# Side-chain replacements in a nanobody against a bAvd-like protein

The target was a bAvd-like domain-containing protein from Gammaproteobacteria, possibly a single domain of it: MSRQYRDAIISSEQMQIIKKFDTVVNYIYPIMQNAPRVHAVLRDKIINALFEQVDLFIKAGKSGQKSKLYLCDAGLANLRYLIRFATKSAQKIFTPRQHAVALTRISECGSMLNSWINKSK

The binder was a nanobody of 116 residues, with this starting sequence: EVQLQASGGGLVQAGGSLRLSCAASRSISGFFGMGWYRQAPGKQRELVASIFLNGKIIYPDSVKGRFAISRDNAENTVYLQMNSLKPEDTAVYYCNTFVYKLGNFWGQGTQVTVSS

A model of the two together, with the target as the first chain:
């Protein structure tokens, strides 16, 4: 009974965080597709990382393991690094404003993930 | 590998309509995002419409309310319905998709010319 309730809550938080992460994807994807061709490798790496983050959230919700939640956190950290790198590159794929908006949306996901981790004790 | 075939462009009077098609060489059901971009002479390429795997659709303000993107997984095709066309919509229109771990794919363009 109690385990089934916790599993339902974890599932609900998985669905909520993926819905919030869609706002990250919807913001970053068009910016990356407009990046100059010389940055194609970085563009593809960032877009793939967006896909991989959704997969991490799904796996964490399905498994219920706290270690999978820490992998989600590592994935968000990787996205922040890649976006900073894309902003500081000589070609400036992100403007400072775009960088700030992207980081804010990722931070919202981070806050939801932190709440999820605290509840999985 | 994915090949994209864009078609449906042409010459149309201002206020008219056109429908562009982008046919994919394989199933589009797993494509991350599909979209239309346009480039006018001397200008940077710009987003016109994107449709994502999760169903979210994005338009820039310049075309919002006039253009509609849709996808048909059975026909492996993405469409762009363009209504209330203006001379400023004149451009080469490109379709594009990204496929997880395969990469980014662009179709050749189709010319849209809107006369006043």
């Amino acid at each position: 009974m109690s385990r089934q309730y916790r599993d339902a809550i974890i599932s609900s938080e998985q669905m909520q965080i993926i819905k919030k992460f869609d706002t990250v994807v919807n913001y970053i994807y068009p910016i990356m597709q407009n990046a100059p061709r010389v940055h194609a490798v970085l563009r593809d790496k960032i877009i793939n990382a967006l896909f991989e983050q959704v997969d991490l959230f799904i796996k964490a919700g399905k498994s219920g393991q706290k270690s999978k939640l820490y992998l989600c956190d590592a994935g968000l950290a990787n996205l922040r690094y890649l976006i900073r790198f894309a902003t500081k590159s000589a070609q400036k794929i992100f403007t400072p404003r775009q960088h700030a908006v992207a980081l804010t949306r990722i931070s919202e996901c981070g806050s939801m993930l932190n709440s999820w981790i605290n509840k999985s004790k | 590998e994915v090949q994209l075939q864009a078609s449906g462009g042409g010459l149309v009077q201002a206020g008219g309509s056109l429908r562009l098609s982008c046919a994919a060489s394989r199933s589009i059901s797993g494509f991350f995002g599909m979209g239309w971009y346009r480039q006018a002479p001397g200008k940077q390429r710009e987003l016109v419409a994107s449709i994502f795997l999760n169903g979210k659709i994005i338009y820039p303000d310049s075309v919002k309310g006039r253009f509609a993107i849709s996808r048909d997984n059975a026909e492996n095709t993405v469409y762009l319905q363009m209504n209330s066309l203006k001379p400023e919509d004149t451009a080469v229109y490109y379709c594009n998709t990204f496929v997880y771990k395969l990469g980014n794919f662009w179709g050749q363009g189709t010319q849209v010319t809107v006369s006043s």

The site lay on target helices and combined hydrophobic and aromatic side chains (V25, Y29, P30, I47, F51) with polar and acidic ones (D22, N26, Q33, D44, N48, E52). The nanobody met it with all three CDR loops and part of its framework. All structures and outcomes here are predictions from models, with no experimental test behind them.

Residues are numbered sequentially along each chain, not by an antibody scheme. Target residues are always marked as such, and all others belong to the binder. Each design was compared with the parent sequence, meaning the best design up to that point.

1. Y100G was disfavored by the calculation. In the parent sequence, this CDR3 tyrosine lay against target N48, F51 and E52 and hydrogen-bonded to the glutamate. With glycine, the complex could not be modelled reliably. Removing the side chain probably left this patch uncovered, and may also have loosened the loop.

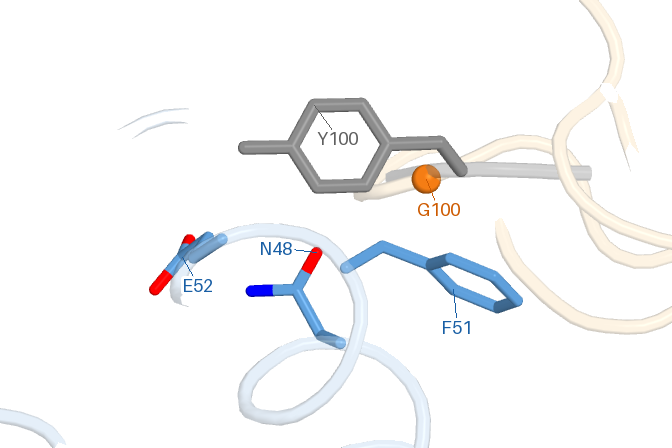
Y100G is shown beside target N48, F51 and E52, with the old side chain in gray, the new residue in orange and target residues in blue. Dashes in these pictures mark polar contacts in a single prediction; the text counts only contacts that most of the models share.

2. K56S with F98I was expected to reduce affinity greatly. K56 in CDR2 had rested on target N26, while F98 in CDR3 had sat among target Y29, D44, I47 and N48. No dependable binding arrangement emerged. A branched isoleucine seemed a poor substitute for a flat ring, but this pair could not separate the two effects.

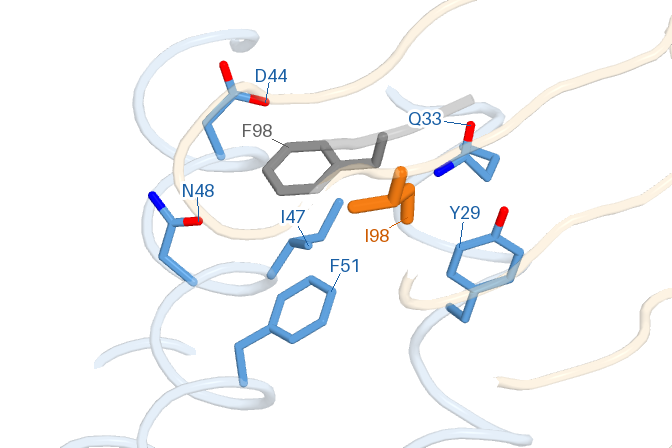
F98I is shown with target Y29, D44, I47, N48 and F51.

3. The calculation strongly disfavored F52D with Y100H. F52 in CDR2 had covered target N26, Y29 and P30, and Y100 had covered the patch around target F51. The binder's placement became uncertain. Aspartate brought a negative charge near target D22, and histidine offered a smaller ring than tyrosine, so either could have contributed.

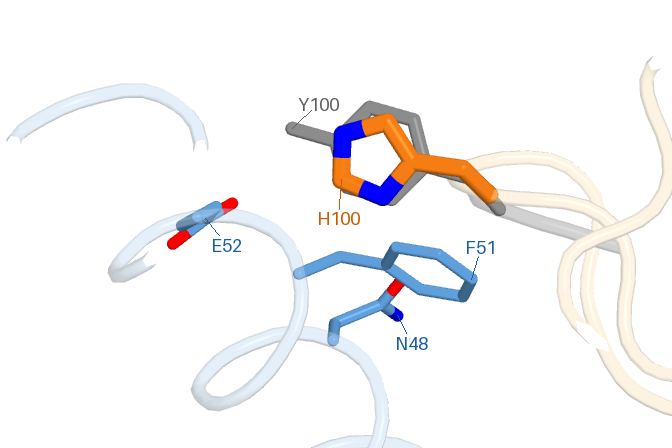
Y100H is shown with target N48, F51 and E52.

4. F32L left predicted affinity about the same. The CDR1 phenylalanine had touched target V25, I47 and F51, whereas leucine reached only the last of these. F52 also lost contact with target P30, and Y100 with target F51. The contacts did not explain why these losses were tolerated, and the parent sequence was kept.

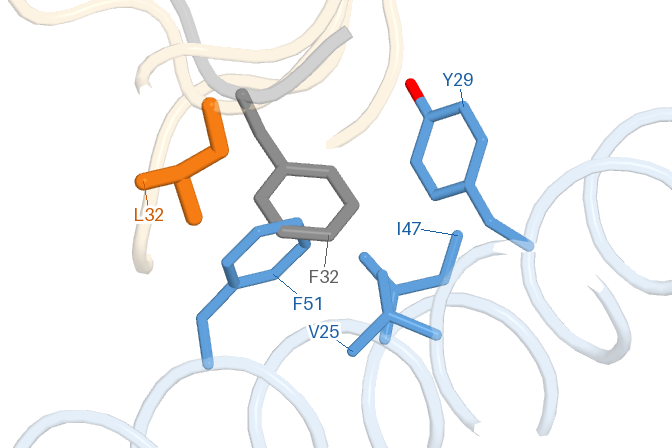
F32L is shown with target V25, Y29, I47 and F51.

5. F98L was strongly disfavored by the calculation. Without the ring between target Y29, D44, I47 and N48, no reliable complex was obtained. Leucine is also hydrophobic, so this single replacement suggested that the position needed the size and flat shape of an aromatic side chain.

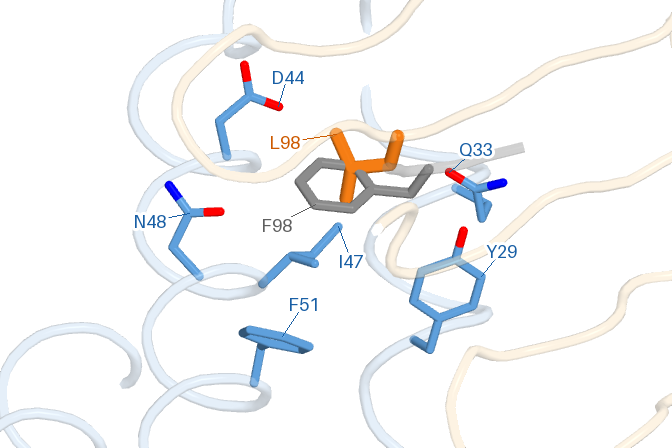
F98L is shown with target Y29, D44, I47, N48 and F51.

6. N54R with F98Y was expected to enhance affinity. In CDR2, a hydrogen bond from N54 to target D22 became a salt bridge from arginine. Y98 kept the phenylalanine's contacts, added target F51, and hydrogen-bonded to target N48 and the backbone of target D44. F32 also reached target L50. Both replacements looked chemically apt, one pairing opposite charges and the other adding a hydroxyl beside polar groups, though their shares of the gain were unknown. Both were carried forward in the new parent sequence.

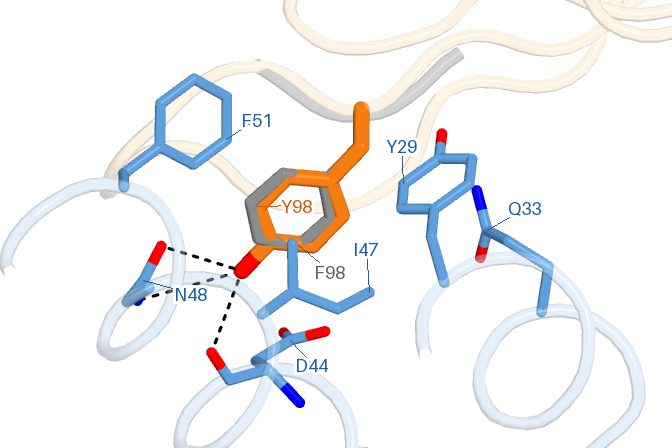
F98Y is shown with target Y29, D44, I47, N48 and F51.

7. For F32Y with Y98I, a large reduction in affinity was expected. F32 had occupied a hydrophobic patch made of target V25, Y29, I47, L50 and F51, and Y98 had supplied both packing and hydrogen bonds. The design gave no trustworthy arrangement. Loss of the ring at 98 could have been enough, judging from F98L, so the effect of a hydroxyl at 32 remained open.

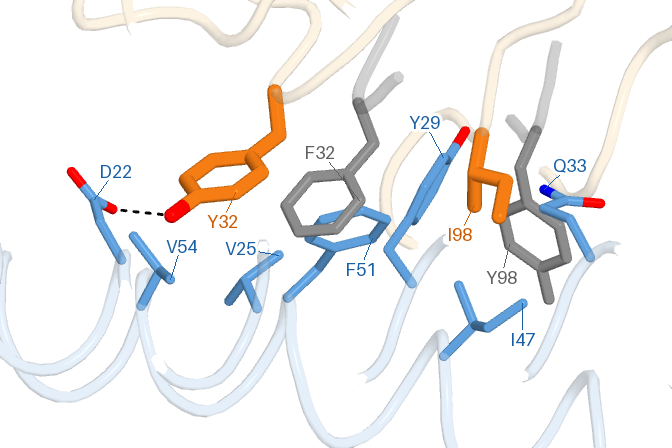
F32Y and Y98I are shown with target V25, Y29, I47 and F51.

8. K56S with Y100R was neither favored nor disfavored by the calculation. Serine hydrogen-bonded to target N26, where lysine had only rested against it. R100 stayed on target F51 and formed a salt bridge with target D55, giving up the tyrosine's contacts with target N48 and E52. K101 lost its backbone hydrogen bond to target N48, while framework R45 gained one to the backbone of target Q33. Gains and losses may have balanced, with the long arginine partly standing in for the ring. Neither replacement was retained.

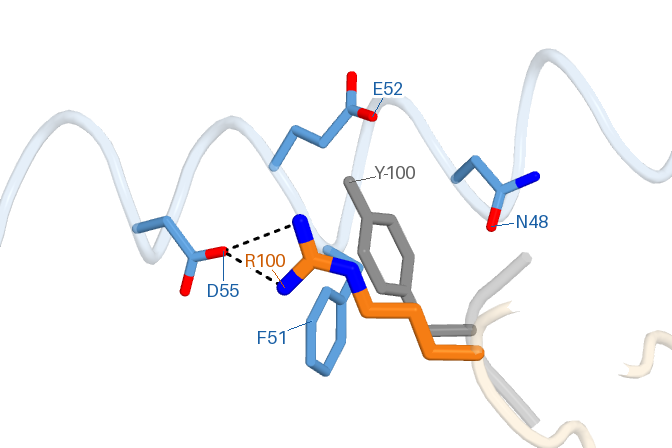
Y100R is shown with target N48, F51, E52 and D55.

9. The calculation favored G33I. This CDR1 glycine had made only a backbone hydrogen bond to target Y29, which gave way to isoleucine packing against target Y29 and F51. The loop's contacts were redistributed: F31 gained target F51 and D55, while F32 lost target V25, Y29 and L50. R45 also bonded to the backbone of target Q33. A hydrophobic side chain plausibly filled spare room beside the two target rings. G33I joined N54R and F98Y in the parent sequence.

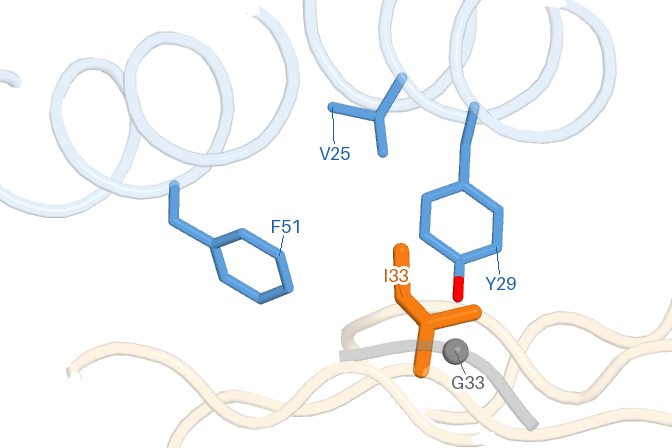
G33I is shown with target V25, Y29 and F51.

10. R54H with Y100D was expected to reduce affinity sharply. R54 had lain on target I18 and formed the salt bridge with target D22. Histidine kept a hydrogen bond to that aspartate and touched target M1 and Y5. D100 made no lasting contact where tyrosine had met target F51 and E52, and the binder shifted on the target. Losing a salt bridge and placing an acid near target E52 and D55 were both plausible costs.

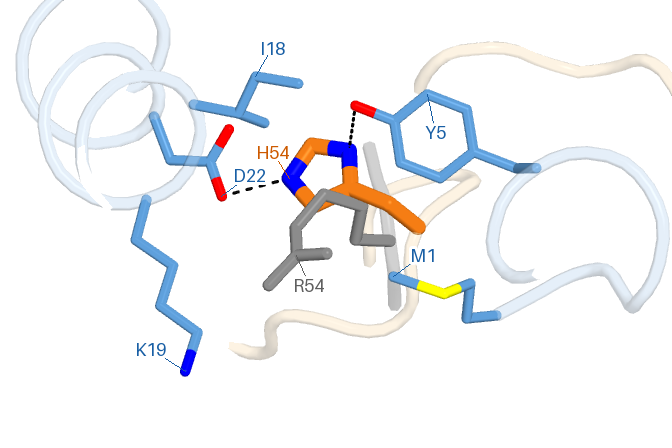
R54H is shown with target M1, Y5, I18 and D22.

11. I33F with Y98V was heavily disfavored by the calculation. Both parent residues had packed against target Y29 and F51, with Y98 also touching target I47. No binding arrangement could be assigned with confidence. Phenylalanine may have crowded position 33, but the missing ring at 98 offered a sufficient explanation.

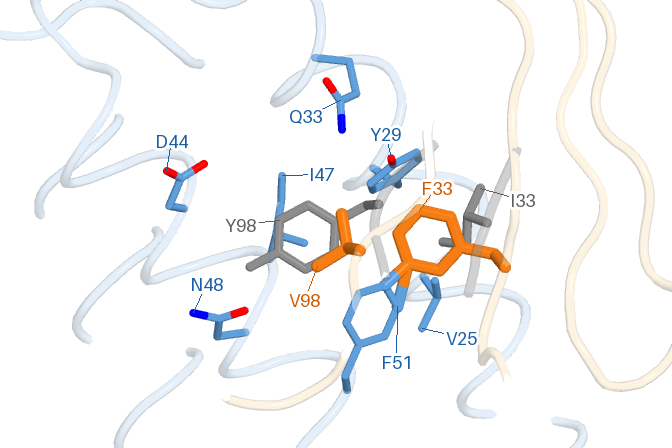
I33F and Y98V are shown with target V25, Y29, I47 and F51.

12. F32L, made on the parent sequence carrying I33, was expected to reduce affinity greatly. F32 had only grazed target F51, and leucine packed against it. However, F31 lost target F51 and D55, and F52 lost target Y29, although Y98 and Y100 gained contact with target N48. The same replacement had been neutral in the starting sequence, so its effect apparently depended on the surrounding residues.

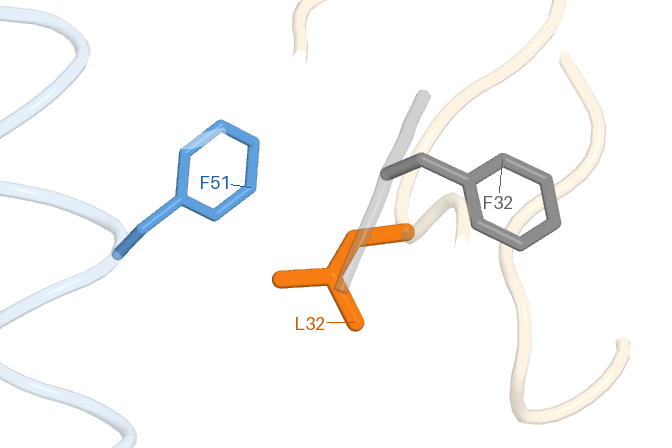
F32L is shown with target F51.

13. The calculation strongly disfavored N104Q. The CDR3 asparagine had hydrogen-bonded to target Q33, and glutamine bonded to both target Q33 and Y29. Elsewhere, F32 and F52 gained contacts, but F31 left target F51 and D55, and F52 left target Y29. The longer side chain may have changed how the binder sat. An extra hydrogen bond was evidently no guarantee of a better prediction.

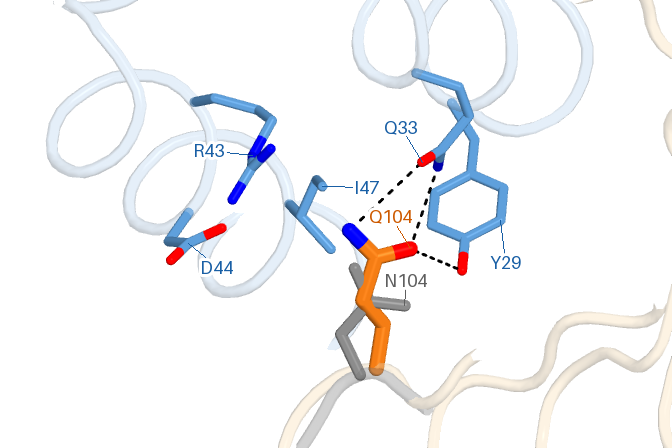
N104Q is shown with target Y29, Q33 and R43, with the old binder laid onto the new pose.

14. F32N was expected to reduce affinity. Asparagine packed on target F51, which the phenylalanine had scarcely reached. F31 again lost target F51 and D55, while Y100 gained target D55. A small polar group may have supported the loop less well than the ring, but the contacts did not explain why it cost less than leucine.

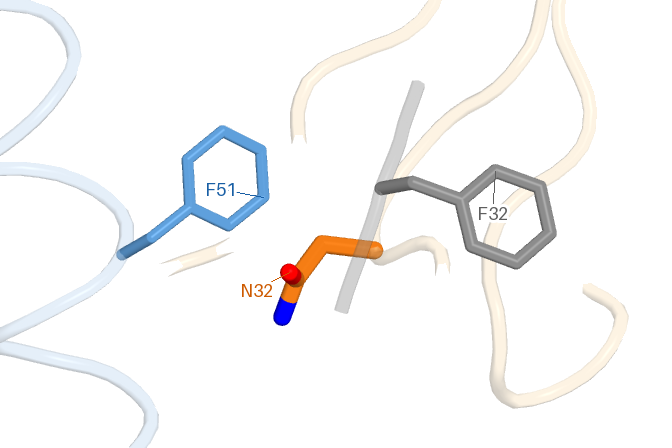
F32N is shown with target F51.

15. F52Y was strongly disfavored by the calculation. Phenylalanine had spanned target V25, N26, Y29 and P30. Tyrosine kept target V25 and hydrogen-bonded to target N26, but lost the other two. L53 also left target V25, and F31 lost its contacts, despite gains at F32, Y37 and Y98. Accommodating a hydroxyl on an already large side chain may have displaced the ring.

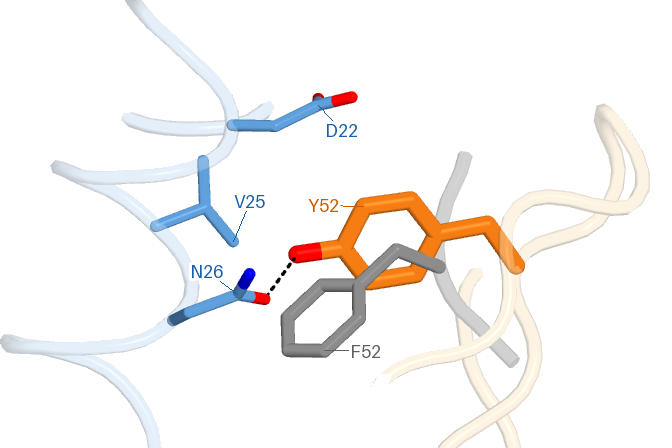
F52Y is shown with target D22, V25 and N26, with the old binder laid onto the new pose.

16. A large drop in affinity was expected for F32L with N104G. F32 had lightly touched target F51, and N104 had hydrogen-bonded to target Q33. The model could not place this binder reliably. Glycine cannot make that side-chain bond, but F32L alone had already been very costly in this parent, so the contribution of N104G was unresolved.

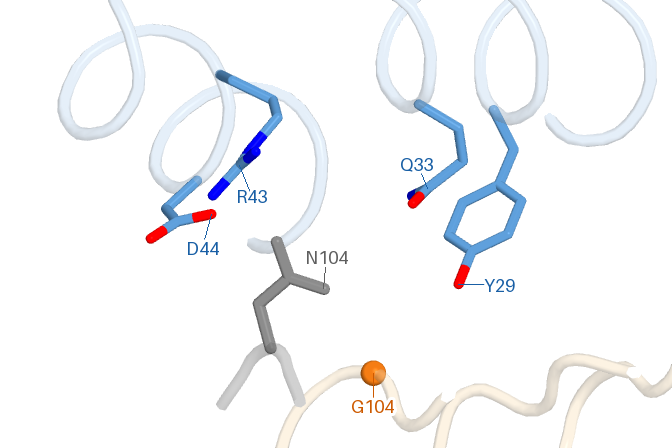
N104G is shown with target Y29, Q33, R43 and D44.

17. F32R with Y98V was also strongly disfavored by the calculation. Where F32 had made only slight contact, arginine packed on target F51, hydrogen-bonded to its backbone and formed a salt bridge with target D55. V98 kept target Y29 and I47 but no longer reached target F51. F31 lost its contacts, and F52 lost target Y29. The new polar interactions did not rescue a design that lacked the ring at 98.

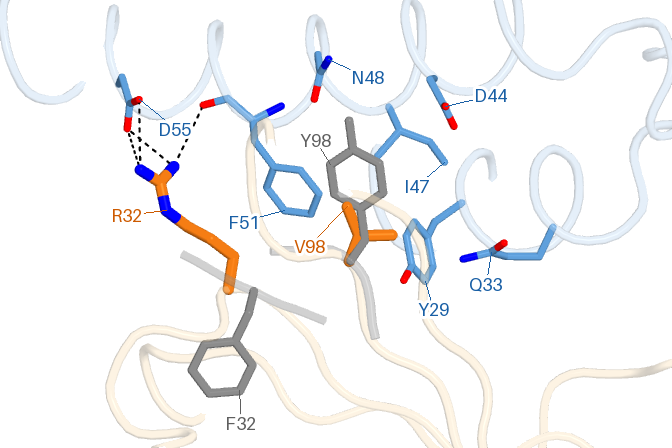
F32R and Y98V are shown with target Y29, I47, F51 and D55.

18. R54H with Y100F was expected to reduce affinity substantially. Histidine again traded the salt bridge for a hydrogen bond to target D22 and contacts with target M1 and Y5, this time including a backbone hydrogen bond to the methionine. F100 preserved the tyrosine's packing on target F51 and E52, while F31 and F52 lost the same contacts as in the previous design. This made R54H the likelier cause, although it was never tried alone.

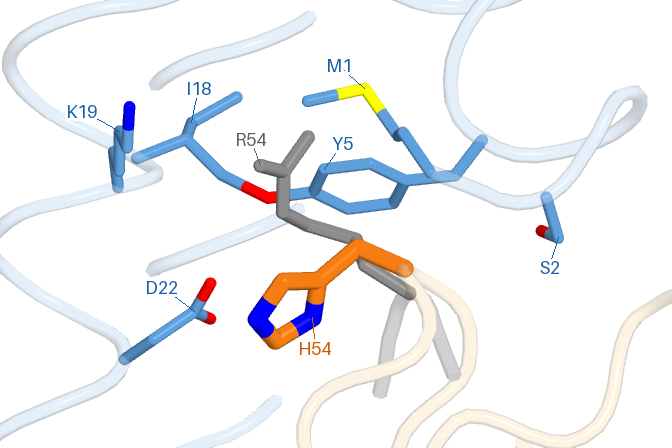
R54H is shown with target M1, Y5, I18 and D22.

19. F52N with I58N was favored by the calculation. N52 gave up the ring's packing on target V25, N26, Y29 and P30 and hydrogen-bonded to target D22. I58 had hardly touched target N26, whereas asparagine packed on it and bonded to its backbone. F32 returned to target V25, I47 and L50, while I33 lost target F51 and F31 lost target F51 and D55. The F31 contacts, missing from many disfavored designs, were therefore not essential. Small neutral amides appeared to suit this polar edge, though neither could be credited separately. Both replacements were kept.

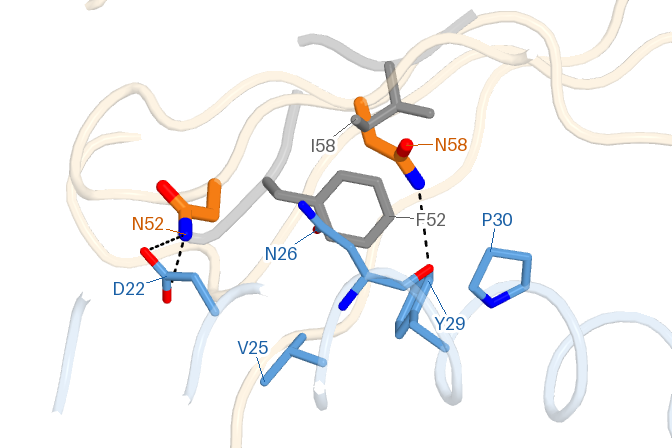
F52N and I58N are shown with target D22, V25, N26, Y29 and P30.

This last design was the best overall. It carried G33I, F52N, N54R, I58N and F98Y, had a confidently modelled interface, and was expected to have much higher affinity than the starting nanobody.

Its sequence was: EVQLQASGGGLVQAGGSLRLSCAASRSISGFFIMGWYRQAPGKQRELVASINLRGKINYPDSVKGRFAISRDNAENTVYLQMNSLKPEDTAVYYCNTYVYKLGNFWGQGTQVTVSS

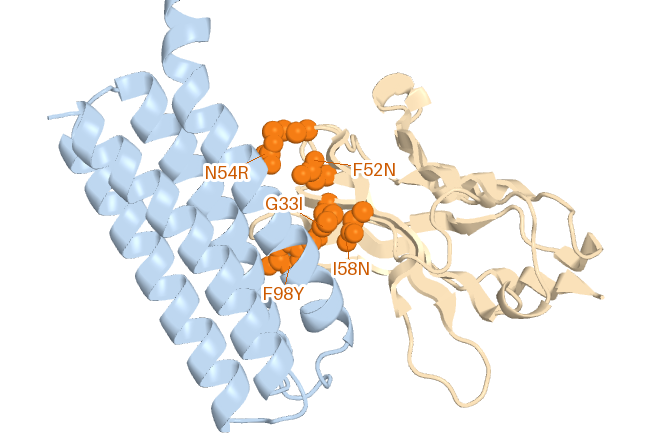
The final complex is shown with the target in pale blue, the binder in pale orange and the side chains that differ from the start as orange spheres.

Taken together, the predictions favored an aromatic and hydrophobic center with well-matched polar groups around it. The clearest requirement was a ring at binder position 98, among target Y29, I47 and N48, where tyrosine could also bond to target N48 and the D44 backbone. Every design with leucine, isoleucine or valine there was strongly disfavored. In CDR1, the predictions favored isoleucine at 33 against target Y29 and, alongside it, phenylalanine at 32 facing target V25, I47, L50 and F51. Position 100 appeared to need a large side chain over target F51: tyrosine was retained, arginine was tolerated together with K56S, and glycine was disfavored.

At the polar edge, the favored designs had arginine at 54 paired with target D22, and the best added asparagines at 52 and 58 to bond with target D22 and N26. Asparagine at 104 suited target Q33, while framework Y37, R45, L47 and W106 covered the region around target P30 and Q33. The predictions argued against glutamine at 104 and tyrosine at 52. Less certainly, because they appeared only in pairs, they also argued against histidine at 54 and aspartate at 52 or 100, near the target's own acidic residues.